Designing a nanobody against the Fe-S cluster assembly protein HesB

The target is HesB from Nocardioides plantarum: MLTLTENASTIVRDITAQPEHTETAGLRIAADGDPSSFTIAPVTGAEPADLVVEQAGATVFLDEGAAEVLDDKILDAAIDDQGRVEFALAHQA

The starting nanobody, numbered sequentially along its chain, is: EVQLVESGGGQVETGGSLRLSCQASGSVSEIYLMAWFRQRPGKEREFVATILIRSGLTTYGSSVKGRFTISRDNAKSTVYLQMNSLKPEDTAVYYCYALTWTEESWGQGTQVTVSS

Backbone model:
């Protein structure tokens, strides 16, 4: 199961805390048929076949390809020294 | 759409302080991140400070860390930049920045001039 660092949970909660979509919004990670790359974007809700990961109030949606590839990964996030949100994936121990 | 209006710029002596304000209007509930950038004379625009609106998590550029503080007043849809221990090299146009899921918005800028 994909896990989130504390920083990732905080940043995902901030990005996805839209007033009109509070109950259904999340960060979606999708392979879209290409397991060598992922798209990461906030969305108003999961697609029907998405795997839902909830941790510390943060919600992440994974399409089927992402769910398989990321099962043993950690999602980290930070604001870099250019003021941008950056996501990173790492192996679990 | 989001509109940003900066204020609080001006002229101050070295070692002095100023507080900039940036008020957001329009689709303010969609903003998740606000920031300050600056453009010094003859330089590219550079990052100064960022704040995540809900959590209050902040990040600073290395040249201002320890001297500048970004803060927010969510009830007023406003962020502030408290600038202390000002130096001549802080002279710049300071721009407010806001980010939603679909767009980024910039203010028109406010001039800060730090005299020797």
């Amino acid at each position: 199961m994909l896990t989130l660092t504390e920083n990732a949970s905080t940043i995902v909660r901030d990005i996805t805390a839209q007033p009109e979509h509070t109950e259904t919004a999340g960060l979606r990670i999708a392979a879209d048929g290409d397991p060598s790359s992922f798209t990461i974007a906030p969305v108003t809700g999961a697609e029907p076949a998405d795997l839902v990961v909830e941790q510390a109030g943060a919600t992440v949606f994974l399409d089927e390809g992402a769910a398989e590839v990321l099962d043993d990964k950690i999602l980290d996030a930070a604001i870099d020294d250019q003021g941008r949100v950056e996501f990173a994936l790492a192996h679990q121990a | 759409e989001v509109q940003l209006v900066e204020s609080g710029g001006g002229q101050v002596e070295t070692g002095g302080s100023l507080r900039l304000s940036c008020q957001a209007s329009g689709s303010v509930s969609e903003i998740y991140l606000m920031a300050w950038f600056r453009q010094r004379p003859g330089k590219e625009r550079e990052f100064v400070a960022t704040i995540l609106i809900r959590s209050g998590l902040t990040t600073y550029g290395s040249s201002v860390k320890g001297r500048f503080t970004i803060s927010r007043d969510n009830a007023k849809s406003t962020v502030y930049l408290q600038m202390n221990s000002l130096k001549p090299e802080d002279t710049a146009v300071y721009y407010c920045y806001a980010l939603t899921w679909t767009e980024e918005s910039w203010g028109q800028g406010t001039q800060v001039t730090v005299s020797s």

All structures and binding effects here are computed predictions, not laboratory measurements.

Q: True or false: the nanobody carrying p.Glu30Leu + p.Tyr32Phe + p.Leu57Ala binds less tightly than the starting sequence.

A: True; predicted binding is far weaker. Originally, Glu30's backbone hydrogen-bonds to target Gln18, Tyr32 rests against target Ile15, and Leu57 grazes target Ile11. The variant cannot be placed reliably, so no single mutation can be blamed.

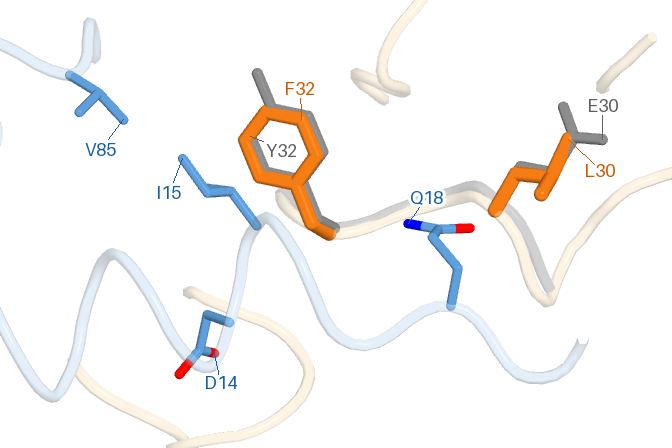
Mutations p.Glu30Leu + p.Tyr32Phe near target Ile15 and Gln18, with old side chains gray, new ones orange and target residues blue. These views use one predicted model apiece and draw its polar contacts as dashes; the text follows the consensus of the predictions, so the two can differ.

Q: Would p.Glu30Arg + p.Arg54Tyr + p.Thr59Asn make binding weaker or stronger?

A: Stronger, by prediction, and this becomes the parent sequence for further mutations. Asn59 keeps threonine's contact with target Ile79 and adds hydrogen bonds to the backbone of Ile79 and Asp80. Tyr54 gains one to target Ala17's backbone, while Arg30 preserves the bond to target Gln18. The added bonds plausibly help, though no mutation is tested alone.

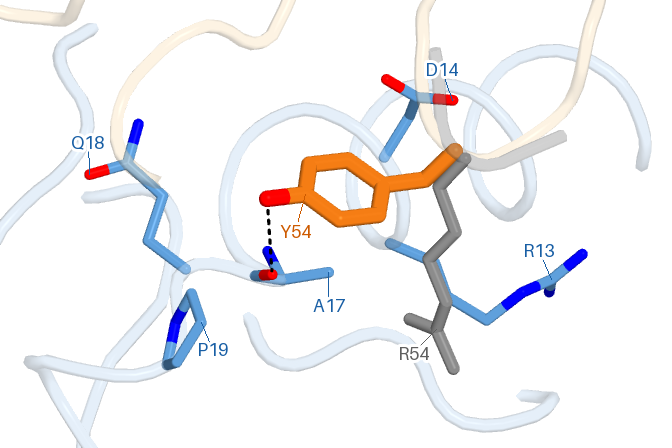
Mutation p.Arg54Tyr beside target Asp14 and Ala17.

Q: After p.Thr50Pro + p.Leu57Thr, how well does the nanobody bind?

A: Far less well, the model predicts. Proline cannot donate Thr50's hydrogen bond to target Gly83's backbone, and Thr57 gives up leucine's packing against target Ile11 and Ile79. Binder Asn59 also loses contacts, and a new one between binder Phe37 and target Gln82 apparently cannot compensate.

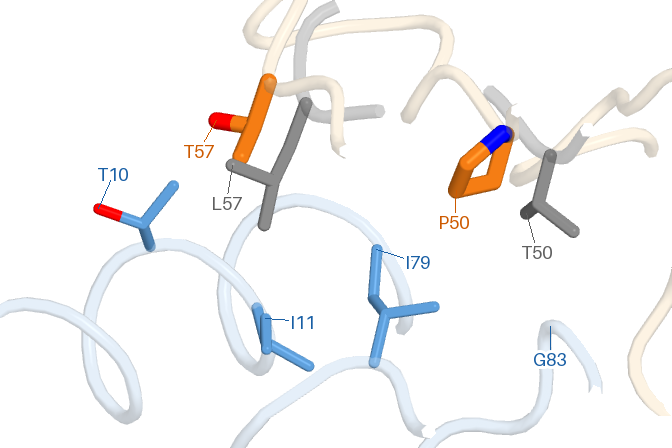
Mutations p.Thr50Pro + p.Leu57Thr with target Thr10, Ile11, Ile79 and Gly83.

Q: True or false: p.Ser55Asn + p.Leu57Val + p.Asn59Trp loosens binding relative to the parent sequence.

A: True, by a wide predicted margin. No dependable complex emerges. The mutations may disturb Ser55's hydrogen bonds to target Asp14, Leu57's hydrophobic packing, or Asn59's bonds to the target backbone.

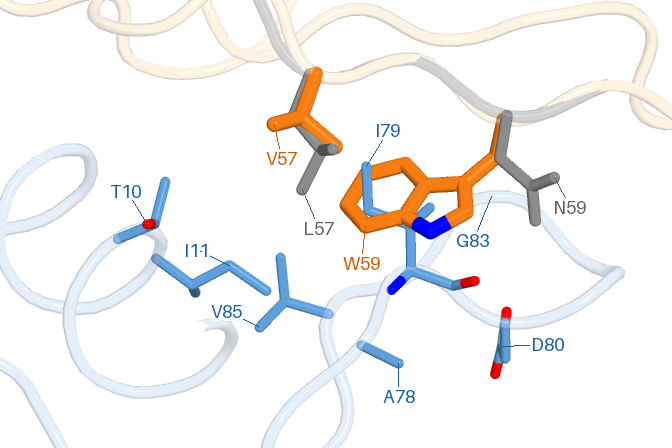
Mutations p.Leu57Val + p.Asn59Trp with target Ile11, Ile79 and Asp80.

Q: Would p.Ser29Gly + p.Tyr32Trp weaken binding or strengthen it?

A: Strengthen it, the model says, and both join the parent sequence. Gly29 only brushes target Pro19, where serine packed, but Trp32 keeps target Ile15 and also reaches Val85. The larger ring probably covers this hydrophobic patch better, although the mutations' effects are not separated.

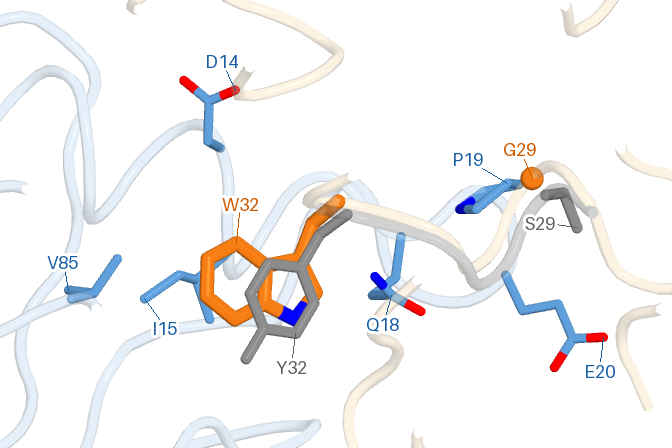
Mutations p.Ser29Gly + p.Tyr32Trp near target Ile15, Pro19 and Val85.

Q: How does binding fare after p.Gly29His + p.Leu33Val + p.Asn59Leu?

A: It is predicted to fall sharply. Leu59 still meets target Ile79 but lacks the amide that bonded to the target backbone, a plausible cost. His29 makes only glancing contacts, and Val33 loses leucine's light touch on target Gly83 and Val85. Binder Trp32 gains contacts, while Thr50, Leu52 and Leu57 lose some.

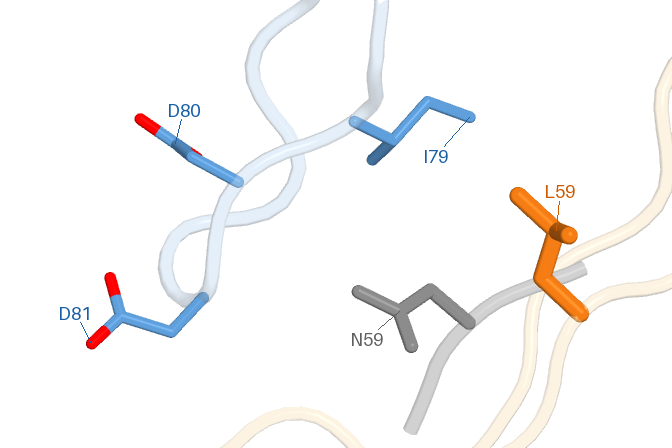
Mutation p.Asn59Leu beside target Ile79, Asp80 and Asp81.

Q: True or false: the p.Ser55His + p.Trp101Ile variant binds less tightly than the parent sequence.

A: True; computed binding is much weaker, with no trustworthy placement. Trp101 normally hydrogen-bonds to target Ile15's backbone and lies against Gln18, Ala25, Pro42, Val43 and Thr44. Isoleucine has neither the broad ring nor its NH donor, though losing Ser55's hydroxyl may also matter.

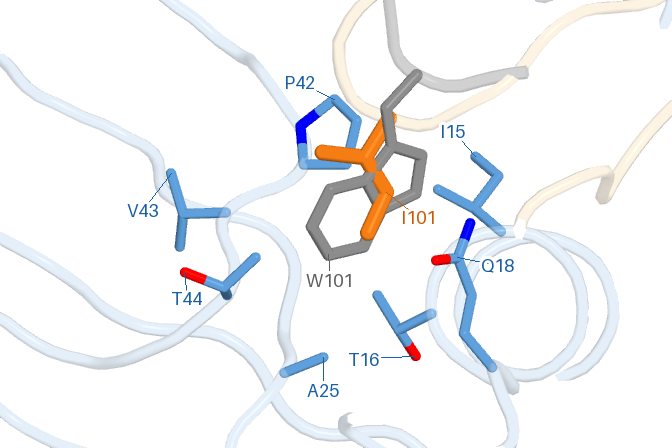
Mutation p.Trp101Ile among target Ile15, Gln18, Pro42, Val43 and Thr44.

Q: Would binding be weaker or stronger with p.Trp32Phe + p.Tyr54Arg?

A: Much weaker, as modelled. Phe32 retains target Ile15 but no longer reaches Val85. Arg54 still lies against target Asp14 and Ala17 but lacks tyrosine's bond to the Ala17 backbone. Either loss could contribute.

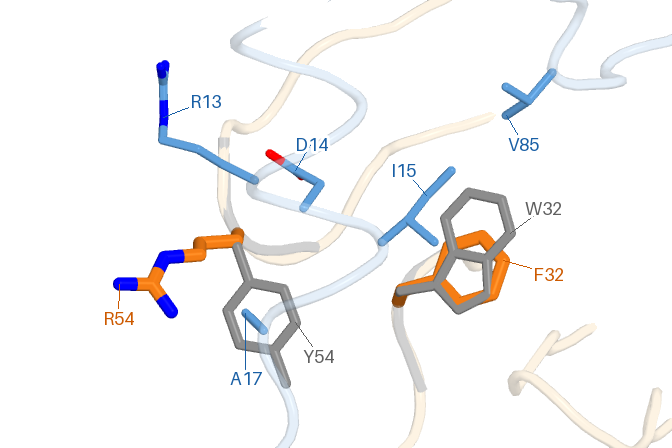
Mutations p.Trp32Phe + p.Tyr54Arg with target Asp14, Ile15, Ala17 and Val85.

Q: After p.Gly29Arg, how well does the nanobody bind?

A: About as well as before, by prediction, so the parent sequence keeps Gly29. Arginine settles against target Pro19, which glycine only skims, suggesting that this contact adds little.

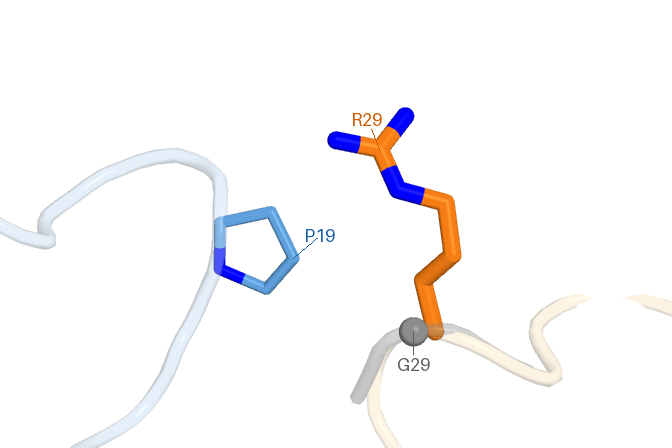
Mutation p.Gly29Arg beside target Pro19.

Q: True or false: p.Arg30Leu + p.Thr50Trp weakens binding.

A: True, and the predicted drop is large. In the current parent sequence, Arg30 forms a salt bridge with target Glu20, which leucine cannot make. Trp50 still contacts target Ile79 but forfeits the Gly83 hydrogen bond. Binder Phe47 and Leu57 lose contacts while Leu33 and Trp101 gain some, suggesting a shifted interface.

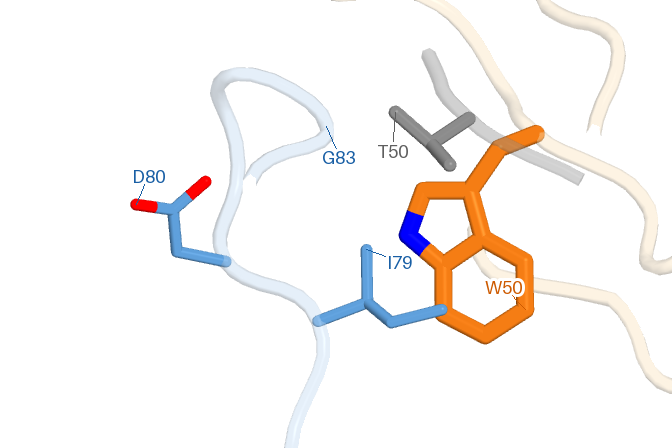
Mutation p.Thr50Trp near target Ile79, Asp80 and Gly83.

Q: Would p.Thr50Gln alone give weaker or stronger binding?

A: Far weaker, according to the model, which finds no convincing bound arrangement. Glutamine can form hydrogen bonds, but is probably too long for the space where threonine meets target Ile79 and Gly83.

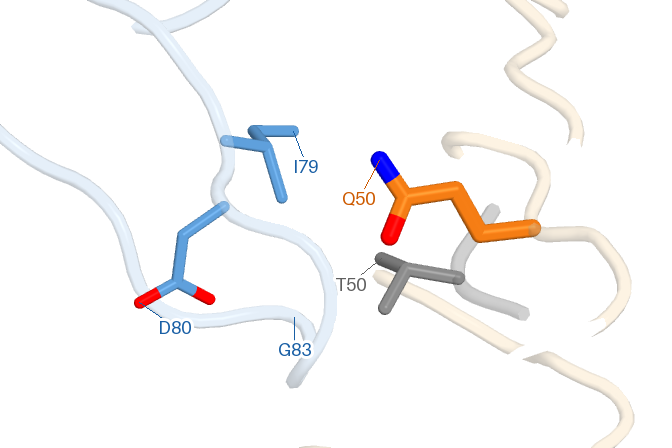
Mutation p.Thr50Gln near target Ile79, Asp80 and Gly83.

Q: How well does the nanobody bind with p.Ser55Gly?

A: Less well, the prediction says. Its backbone still bonds to target Asp14, but the side-chain hydrogen bond disappears. This isolated change suggests that pairing serine's hydroxyl with the aspartate is useful.

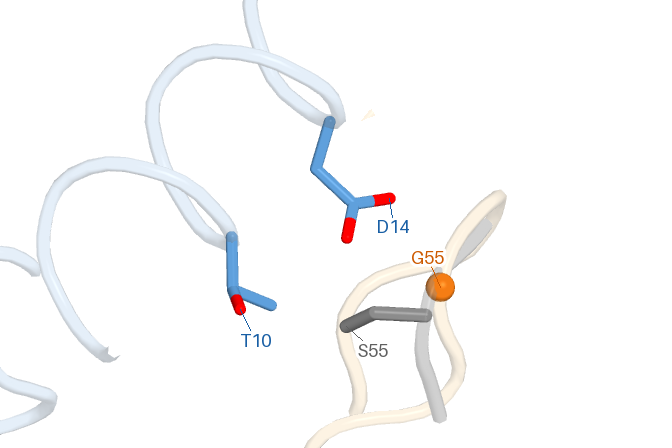
Mutation p.Ser55Gly beside target Thr10 and Asp14.

Q: True or false: p.Arg30Ser + p.Ser55His + p.Leu57Phe gives looser binding than the parent sequence.

A: True; it is expected to be far looser, and the complex is uncertain. Ser30 cannot form the salt bridge to target Glu20, while the new rings may crowd target Asp14, Ile11 and Ile79.

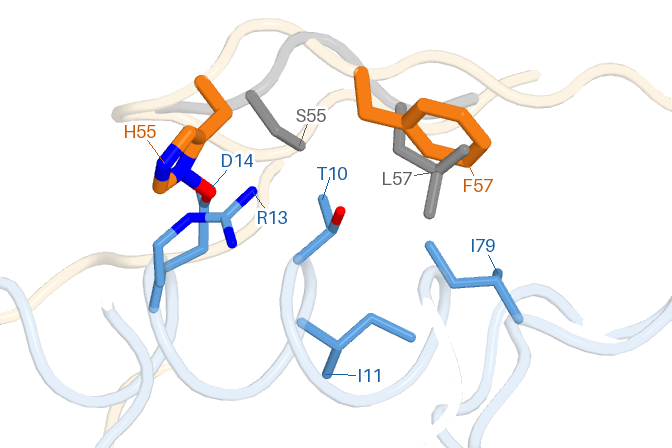
Mutations p.Ser55His + p.Leu57Phe with target Ile11, Asp14 and Ile79.

Q: Would the p.Arg30Ser + p.Trp32Arg + p.Trp101Met variant bind more weakly or more strongly?

A: Much more weakly, by prediction, with no reliable structure to inspect. Likely costs include removing the salt bridge, bringing a charge toward hydrophobic target Ile15 and Val85, and losing Trp101's ring.

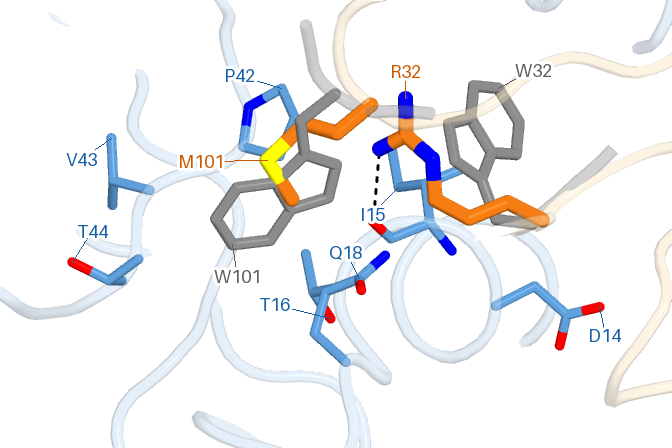
Mutations p.Trp32Arg + p.Trp101Met near target Ile15, Gln18 and Pro42.

Q: After p.Tyr54Lys + p.Trp101Gln, how does binding compare?

A: It is computed to be far poorer, and the nanobody's position is unresolved. Both original rings combine packing with a bond to the target backbone, at Ala17 and Ile15 respectively. Flexible polar chains probably struggle to do both jobs.

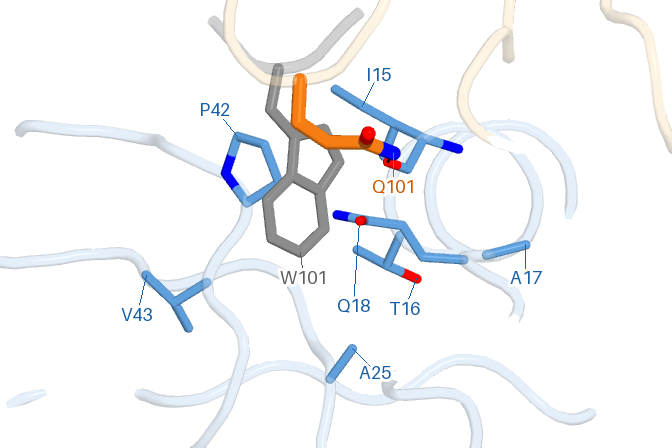
Mutation p.Trp101Gln among target Ile15, Gln18, Ala25, Pro42 and Val43.

Q: True or false: the p.Thr58Asn variant binds less tightly than the parent sequence.

A: False; it is predicted to bind more tightly, and the mutation is kept. Both threonine and asparagine merely graze target Ile79, so the contacts do not explain the gain.

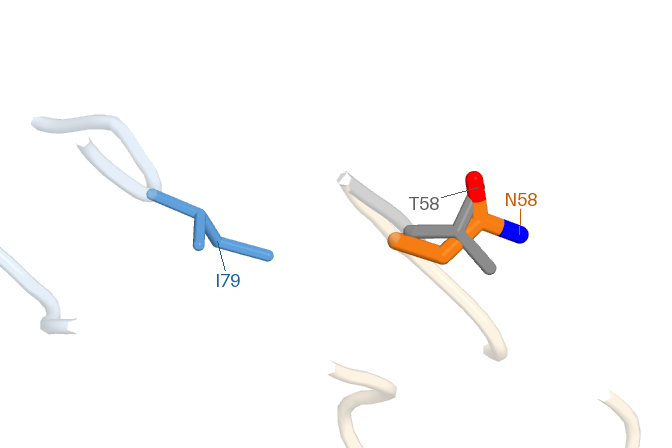
Mutation p.Thr58Asn beside target Ile79.

The best design carries p.Ser29Gly + p.Glu30Arg + p.Tyr32Trp + p.Arg54Tyr + p.Thr58Asn + p.Thr59Asn and is predicted to bind far better than the starting nanobody. Its sequence is: EVQLVESGGGQVETGGSLRLSCQASGSVGRIWLMAWFRQRPGKEREFVATILIYSGLNNYGSSVKGRFTISRDNAKSTVYLQMNSLKPEDTAVYYCYALTWTEESWGQGTQVTVSS

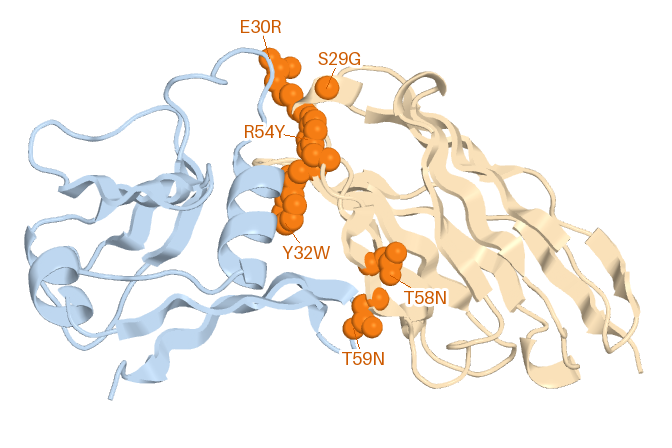
The final complex, with the target pale blue, the binder pale orange and side chains that differ from the start as orange spheres.

For this target, the predictions favor hydrophobic packing combined with well-placed hydrogen bonds, many to the target's backbone. They favor large aromatics at three binder positions: Trp32 over target Ile15 and Val85, Tyr54 against target Asp14 and Ala17, and Trp101 between target Ile15 and the Pro42 to Thr44 stretch. Binder Leu52 and Leu57 cover target Ile79, with Leu57 also reaching Ile11. Binder Phe47 rests on target Asp81 to Gly83, though it and Leu52 are never varied.

The preferred polar partners are mostly compact: Thr50 for target Gly83, Ser55 for target Asp14, and Asn59 for the backbone of target Ile79 and Asp80. Arg30 supplies a positive charge opposite target Glu20. Binder position 29 accepts glycine or arginine, and Asn58 is favored for reasons that remain unclear.

The predictions discourage replacing Thr50 or removing Ser55's hydroxyl, both tested alone. Less certainly, because the evidence comes from combined mutations, they also discourage shrinking or removing the rings at 32, 54 and 101, or replacing Arg30, Leu57 or Asn59.